How does a small binder hold a surface that is greasy in some places and charged in others? The site on this target, a bacterial Ig-like domain-containing protein from Bacillales, offers mostly strand surface: a run of serines, a few scattered hydrophobic side chains, many acids and a lysine or two. A binder has to cover the greasy spots without stranding its own charges or leaving the target's polar groups unsatisfied. The binder here is a nanobody, whose three CDR loops do most of the touching. All structures and binding outcomes below are computed, not measured in a laboratory. Numbering runs sequentially along each chain.

Target: MKKYSLAAFCFTALILLITGCQPDDSQSTKDSDIYLTEEAPAQERPNSENGVTIKTEKAQYPTSVKDITVIIQNDSNTKYTTGIHIFLEKEVEDTWYRVPMKADSFTEPALVHPPDESSSMDFNVIDLKYELTPGKYRATLNGLAAPFEVVE

Starting nanobody: EVQLVESGGGLVQAGGSLRLSCAASGRTSSIFAIGWFRQAPGKERTFVARILWSVGDTYYADSVKGRFTISRDNAKNTVYLQMNSLKPEDTAIYYCAAEVRYRNYFIYSYWGQGTQVTVSS

Backbone model:
């Protein structure tokens, strides 16, 4: 039963009606996510594979953040090759969606991450089509993802 | 325009310790991370350790994990490499380097002159 469940809340619904002015945050969140229309091509993404691990520099960022940095640790004996772009995905109601970018396409020159070395790549928030909103995100690189949160 | 000056190299017996220093000056606000690299005679320069300038997170090459510690003096623009349990294989010129933003990734654009570490058996 949902919020209007009403029925689980049937025994308490009468009191909660006076708080109808309080649901603005949940509606605001849903309204801010209306632009998330394309599901991520993969719902499950590991943060580590074949000796390569990625994470974000910080676990949390304010909505005013300008850059989100991804740390790459190549613990393998081989070069790890990527393009030069990080992309974002956001989780809404247990489903991951692509976060829209201003550009429709990208040039991806190769970037080599040497074996047994730590390196970094950046996502510039100015490249997003829409404002960064609070919630659960992941930064993606090849088939990997690094989770982070955006908070008010 | 970041300047880096290494110090602390020298001759030490196997099993011994040394502490290297990397003093940064100039536009230090542009530094994302400081890395240590080493180059043995006739070999390619290889990664040793890295410390993120702002958040202080550290990363190490497998060959030095548990023996070397990279750290930063918060009051100074100086990064240290504490090298313990030194082996003859650690003999190299040690360089510090400043990692700065380049487009949407980071590269080591500024390098010190290097300091020699020699580990005798």
């Amino acid at each position: 039963m949902k919020k209007y469940s009403l029925a689980a809340f049937c025994f308490t619904a009468l009191i909660l009606l006076i708080t109808g002015c309080q649901p603005d945050d949940s509606q605001s969140t849903k309204d801010s996510d209306i632009y998330l229309t394309e599901e991520a091509p993969a719902q499950e993404r590991p943060n580590s594979e074949n000796g390569v691990t990625i994470k974000t520099e910080k676990a949390q960022y304010p909505t005013s953040v300008k850059d989100i940095t991804v740390i790459i640790q190549n613990d393998s004996n081989t070069k790890y090759t990527t393009g030069i772009h990080i992309f974002l995905e956001k989780e809404v109601e247990d489903t991951w969606y692509r976060v829209p970018m201003k550009a429709d396409s990208f040039t991806e020159p190769a970037l080599v991450h040497p074996p047994d070395e730590s390196s970094s790549m950046d996502f510039n928030v100015i490249d997003l089509k829409y404002e960064l909103t609070p919630g659960k995100y992941r930064a993606t690189l090849n088939g990997l993802a690094a989770p982070f949160e955006v908070v008010e | 325009e970041v300047q880096l000056v290494e110090s602390g190299g020298g001759l030490v017996q196997a099993g011994g310790s040394l502490r290297l220093s990397c003093a940064a000056s100039g536009r230090t606000s542009s530094i994302f991370a400081i890395g240590w690299f080493r180059q043995a005679p006739g070999k390619e320069r290889t990664f040793v350790a890295r410390i993120l300038w702002s958040v202080g997170d550290t990363y190490y090459a497998d060959s030095v994990k548990g023996r070397f510690t990279i750290s930063r003096d918060n009051a100074k623009n100086t990064v240290y490499l504490q090298m313990n349990s030194l082996k003859p294989e650690d003999t190299a010129i040690y360089y510090c380097a400043a990692e700065v933003r380049y487009r949407n990734y980071f590269i080591y654009s500024y390098w010190g002159q290097g300091t020699q570490v020699t580990v005798s058996s």

### Round 1: position 32

Phe32, in CDR1, lies against the target's Thr69 and Ser120. Relative to the working design, here the starting nanobody, is the phenylalanine 32 to valine variant a tighter or a looser binder of the target?

Prediction: Looser. The working design stays as it is. In the model, Val32 has no steady target contact, and the salt bridge between the binder's Lys65 and the target's Asp75 disappears too. Valine is probably too small to replace the aromatic ring's contact.

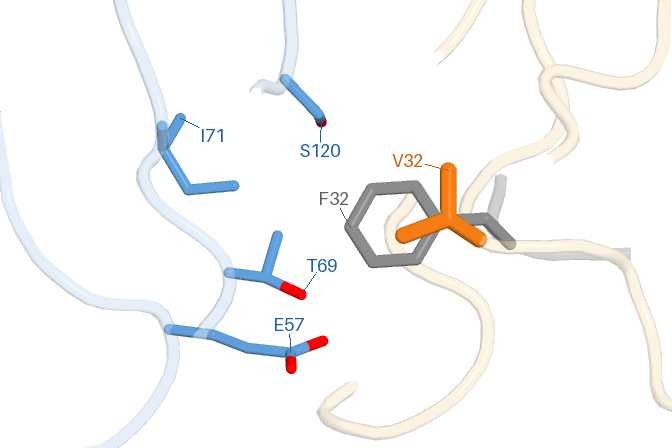
Close-up of phenylalanine 32 to valine, with the old side chain gray, the new one orange and target residues Glu57, Thr69, Ile71 and Ser120 blue. These views use one predicted model apiece and draw its polar contacts as dashes; some don't hold up in repeat predictions, and the text doesn't count them.

### Round 2: position 101

Arg101, in CDR3, forms salt bridges with the target's Asp67 and Asp122. In a hypothetical where the working design acquires arginine 101 to leucine, which direction would binding move?

Prediction: Downward, most likely, so the mutation is not kept. Leu101 still rests against Asp122, but both salt bridges are gone. The likely reason is charge: leucine has none to offer two acids.

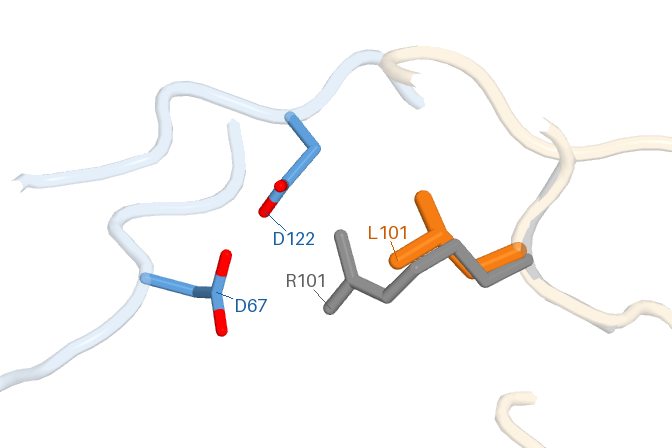
Close-up of arginine 101 to leucine, with target residues Asp67 and Asp122.

### Round 3: positions 59 and 104

Tyr59, in CDR2, hydrogen-bonds to the target's Lys55 and covers Lys55, Ile71 and Ser118. Asn104, in CDR3, hydrogen-bonds to the backbone of Ile84 and pairs backbone to backbone with Asp122. So if I introduce tyrosine 59 to valine together with asparagine 104 to glutamate, does binding go down?

Prediction: Yes, it drops a long way, and the working design is unchanged. The modelled pose is too uncertain to read new contacts from. Glutamate would bring negative charge near Asp122, and valine gives up an aromatic ring; either could hurt, and the pair cannot be separated.

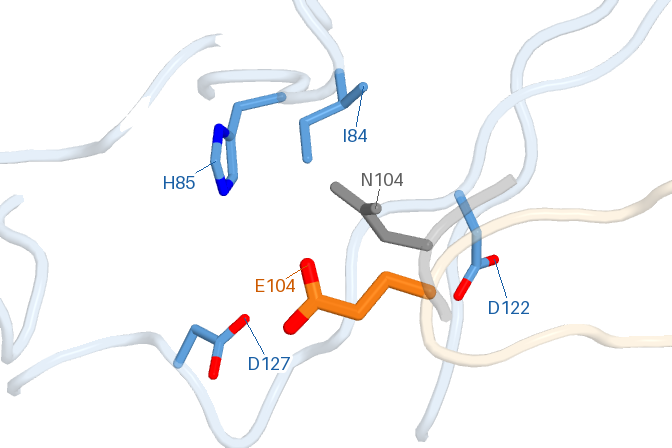
Close-up of asparagine 104 to glutamate, laid onto the earlier design's pose, with target residues Ile84, His85, Asp122 and Asp127.

### Round 4: positions 52 and 57

Leu52 in CDR2 sits against the target's Ile71, and Asp57 in the same loop forms a salt bridge with Lys55. Can you tell me, please, whether binding to the target gets worse or better with the variant carrying leucine 52 to isoleucine and aspartate 57 to phenylalanine?

Prediction: Much worse, most likely. Neither mutation is carried forward. No trustworthy pose shows what the new side chains do. Phenylalanine cannot supply the charge that aspartate offers Lys55, which may explain part of the fall, though this round alone does not isolate it.

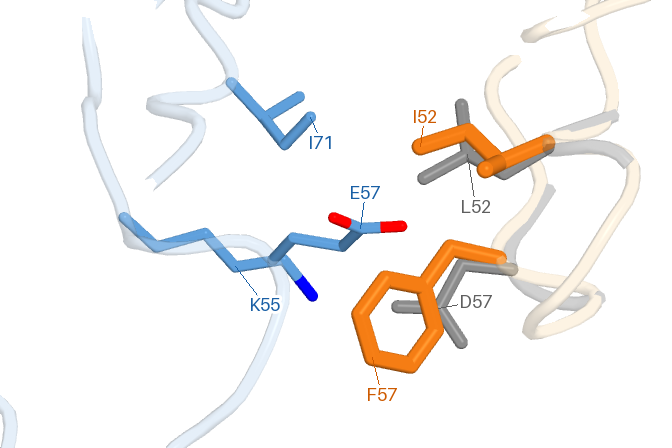
Close-up of aspartate 57 to phenylalanine and leucine 52 to isoleucine, laid onto the earlier design's pose, with target residues Lys55, Glu57 and Ile71.

### Round 5: position 104

Asn104 is still in place, its side chain bonded to the backbone of Ile84 and its backbone paired with Asp122. Relative to the working design, is the asparagine 104 to tyrosine variant a tighter or a looser binder?

Prediction: Tighter, and this variant becomes the working design. Tyr104 now lies against the target's Ile84 and His85 while keeping the backbone pairing with Asp122. Neighboring Tyr105 loses its contact with Ile84. The larger aromatic surface probably more than repays the lost side-chain hydrogen bond.

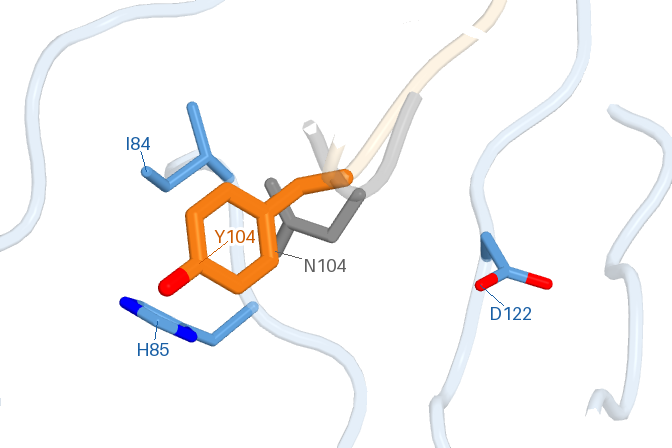
Close-up of asparagine 104 to tyrosine, with target residues Ile84, His85 and Asp122.

### Round 6: positions 59 and 105

Tyr59 now covers the target's Ile71 and Ser118, while Tyr105, in CDR3, covers Leu111 and Met121. In a hypothetical where the working design acquires tyrosine 59 to serine and tyrosine 105 to lysine, which direction would binding move?

Prediction: Sharply downward, most likely, leaving the working design as it was. The new contacts cannot be modelled reliably. Both mutations remove an aromatic ring from beside hydrophobic target residues, a plausible cause, but their shares are unknown.

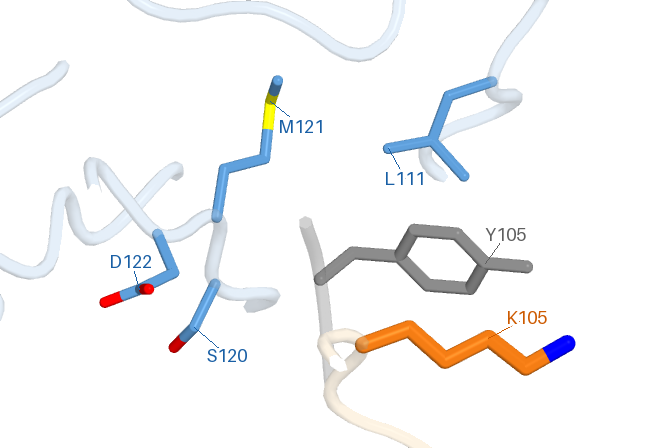
Close-up of tyrosine 105 to lysine, laid onto the earlier design's pose, with target residues Leu111, Ser120, Met121 and Asp122.

### Round 7: position 105

Tyr105 still rests on the target's Leu111 and Met121. So if I introduce tyrosine 105 to arginine alone, does binding go down?

Prediction: Yes, it drops, and the tyrosine remains. Arg105 keeps contact with Leu111 but not Met121, and Tyr104 loses His85. A charged side chain is probably a poorer partner than an aromatic ring for this greasy pair.

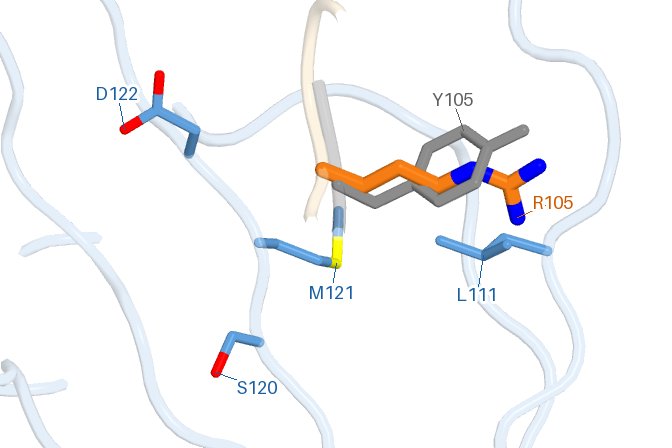
Close-up of tyrosine 105 to arginine, with target residues Leu111, Ser120, Met121 and Asp122.

### Round 8: positions 32 and 103

Phe32 now touches the target's Glu57, Thr69, Ile71 and Ser120. Arg103, in CDR3, only grazes Asp122. Can you tell me, please, whether binding gets worse or better with phenylalanine 32 to tryptophan plus arginine 103 to serine?

Prediction: Much worse, most likely, so neither is adopted. The model gives no dependable pose. Tryptophan's extra bulk may not fit where phenylalanine sits, but the serine change came along with it, so the cause stays open.

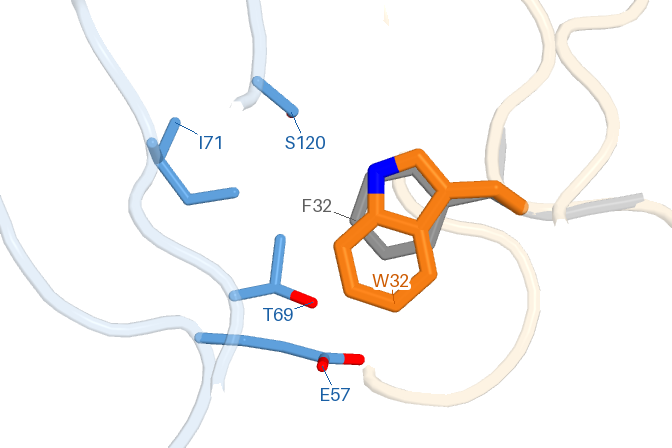
Close-up of phenylalanine 32 to tryptophan, laid onto the earlier design's pose, with target residues Glu57, Thr69, Ile71 and Ser120.

### Round 9: position 103

Arg103 again has only its marginal contact with the target's Asp122. Relative to the working design, is the arginine 103 to lysine variant a tighter or a looser binder?

Prediction: Neither; affinity is about the same, and the working design keeps its arginine. Lys103 has the same faint contact with Asp122. The positive charge is preserved and little was at stake, which probably accounts for the flat result.

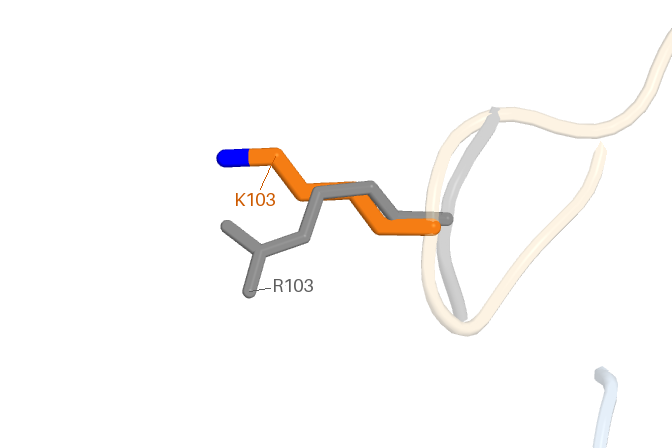
Close-up of arginine 103 to lysine, with no target residue close enough to be drawn.

### Round 10: positions 52 and 106

Leu52 lies against the target's Ile71. Phe106, in CDR3, covers Thr69, Ser120, Met121 and Asp122 and pairs backbone to backbone with Ser120. In a hypothetical where the working design acquires leucine 52 to isoleucine and phenylalanine 106 to leucine, which direction would binding move?

Prediction: Upward, most likely, and the double variant becomes the working design. Both new side chains keep their predecessors' packing, though the backbone pairing at 106 is lost. Elsewhere, Ser54 gains a hydrogen bond to Glu57, Glu99 one to Ser120 and Arg101 one to Thr69, while Val55 loses Glu57 and Tyr105 loses Met121. The added polar contacts may explain the gain; neither mutation can claim it alone.

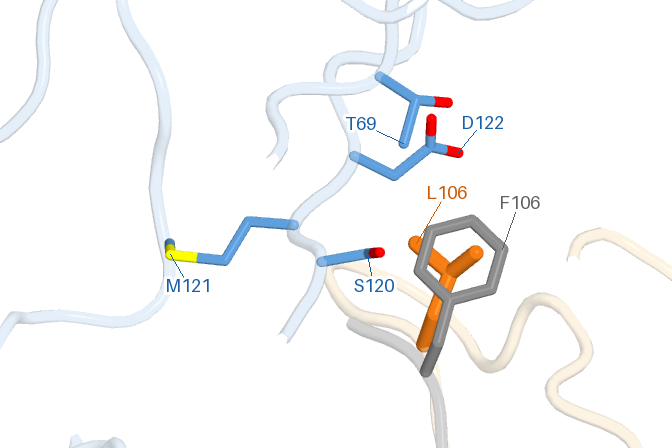
Close-up of phenylalanine 106 to leucine, with target residues Thr69, Ser120, Met121 and Asp122.

### Round 11: positions 54 and 101

Ser54, in CDR2, hydrogen-bonds to the target's Glu57. Arg101 forms salt bridges with Asp67 and Asp122 and a hydrogen bond to Thr69. So if I introduce serine 54 to proline and arginine 101 to phenylalanine, does binding go down?

Prediction: Yes, it drops steeply, and both old residues stay. The new contacts are too uncertain to describe. Proline's side chain cannot hydrogen-bond and phenylalanine carries no charge, so either loss could contribute.

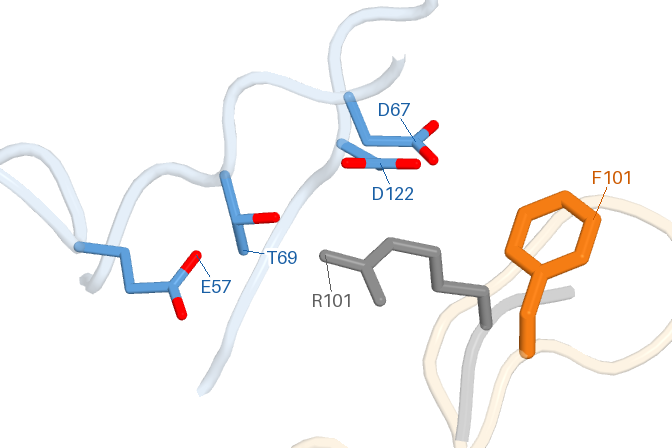
Close-up of arginine 101 to phenylalanine, laid onto the earlier design's pose, with target residues Glu57, Asp67, Thr69 and Asp122.

### Round 12: positions 50 and 106

Arg50, in CDR2, hydrogen-bonds to the side chains of the target's Ser118 and Ser120 and to the backbone of Ser119, resting on Ser118 and Ser119. Leu106 covers Thr69, Ser120, Met121 and Asp122. Can you tell me, please, whether binding gets worse or better with arginine 50 to lysine and leucine 106 to histidine?

Prediction: Better, most likely, and this pair enters the working design. Lys50 keeps the bonds to Ser118 and Ser120 but loses Ser119. His106 gives up Met121, hydrogen-bonds to Asp122 and regains the backbone pairing with Ser120. Tyr105 recovers Met121, while Phe32 loses Ile71 and Arg101 loses its salt bridge with Asp67. Histidine's ability to both pack and hydrogen-bond may help, but the two mutations are not separated.

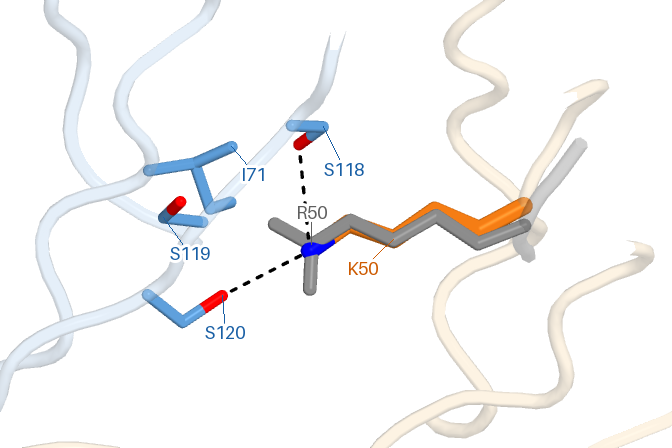
Close-up of arginine 50 to lysine, with target residues Ile71, Ser118, Ser119 and Ser120.

### Round 13: positions 54 and 101

Ser54 holds its hydrogen bond to the target's Glu57; Arg101 has one to Thr69 and a salt bridge with Asp122. Relative to the working design, is the variant with serine 54 to alanine and arginine 101 to phenylalanine a tighter or a looser binder?

Prediction: Far looser, so the working design stands. No reliable pose is available. Alanine removes the hydroxyl and phenylalanine the positive charge, and the loss could come from either or both.

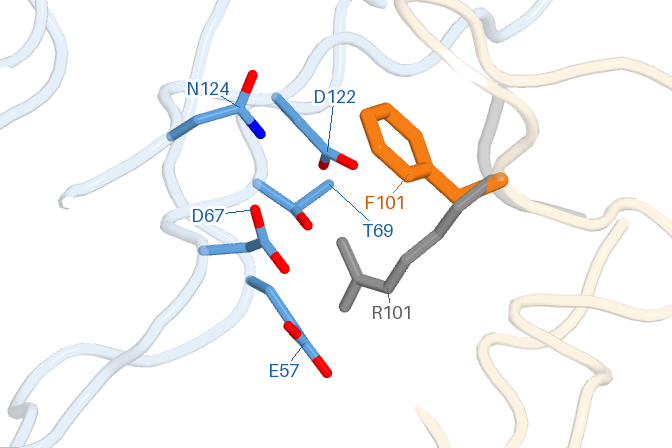
Close-up of arginine 101 to phenylalanine, laid onto the earlier design's pose, with target residues Glu57, Asp67, Thr69, Asp122 and Asn124.

### Round 14: positions 54 and 108

Ser54 is again bonded to the target's Glu57, and Tyr108, in CDR3, makes only marginal contact with Ser118. In a hypothetical where the working design acquires serine 54 to valine and tyrosine 108 to alanine, which direction would binding move?

Prediction: Strongly downward, most likely; neither mutation is kept. The model offers no clear replacement contacts. Valine cannot make serine's hydrogen bond, a possible reason, though the change at 108 may matter as well.

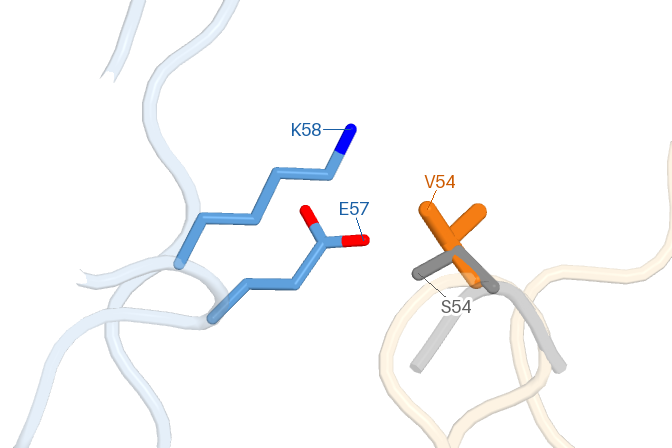
Close-up of serine 54 to valine, laid onto the earlier design's pose, with target residues Glu57 and Lys58.

### Round 15: position 101

Arg101 still bonds to the target's Thr69 and forms a salt bridge with Asp122. So if I introduce arginine 101 to lysine, does binding go down?

Prediction: No, it holds about steady, and the arginine stays. Lys101 forms a salt bridge with Asp67 and rests against Asp122, losing the bond to Thr69. Keeping a positive charge among these acids is probably what matters.

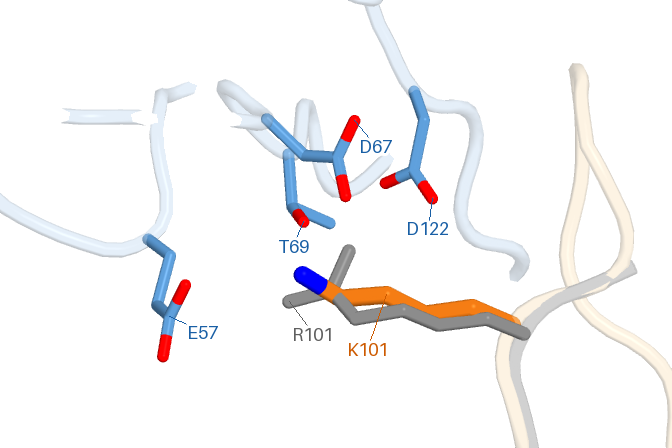
Close-up of arginine 101 to lysine, with target residues Glu57, Asp67, Thr69 and Asp122.

### Where does the design end up?

The best design is the one from round 12, predicted to bind far better than the starting nanobody. It differs by Lys50, Ile52, Tyr104 and His106.

Final design: EVQLVESGGGLVQAGGSLRLSCAASGRTSSIFAIGWFRQAPGKERTFVAKIIWSVGDTYYADSVKGRFTISRDNAKNTVYLQMNSLKPEDTAIYYCAAEVRYRYYHIYSYWGQGTQVTVSS

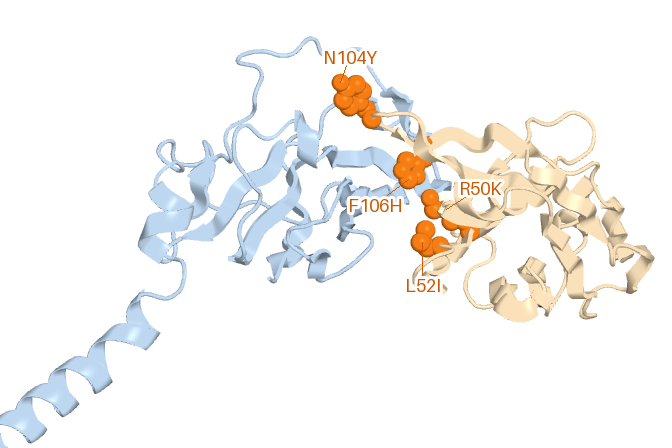
The whole final complex, with the target pale blue, the binder pale orange and the side chains that differ from the start shown as orange spheres.

### What does this target want from a binder?

The predictions favor aromatic rings over the greasy patches. Tyr104 suits Ile84 and His85, Tyr105 suits Leu111 and Met121, and Phe32 does better than valine; tryptophan there failed only alongside another change. Tyr59 also looks worth keeping, although both of its replacements were tested in pairs.

They also favor positive charge at 101, near Asp67 and Asp122: arginine and lysine are about equal, while leucine is worse. Position 103 accepts either basic residue. At 50, lysine or arginine can reach the serines. Asp57 opposite Lys55 is probably valuable, since isoleucine 52 also appears in a favored pair. His106 and Ile52 belong to successful combinations, so their separate worth is unproven.

What should be avoided? Chiefly, uncharged side chains at 101 and charged ones at 105. Replacing Ser54, which bonds to Glu57, looks risky: all three attempts fell far, but each came with a second mutation.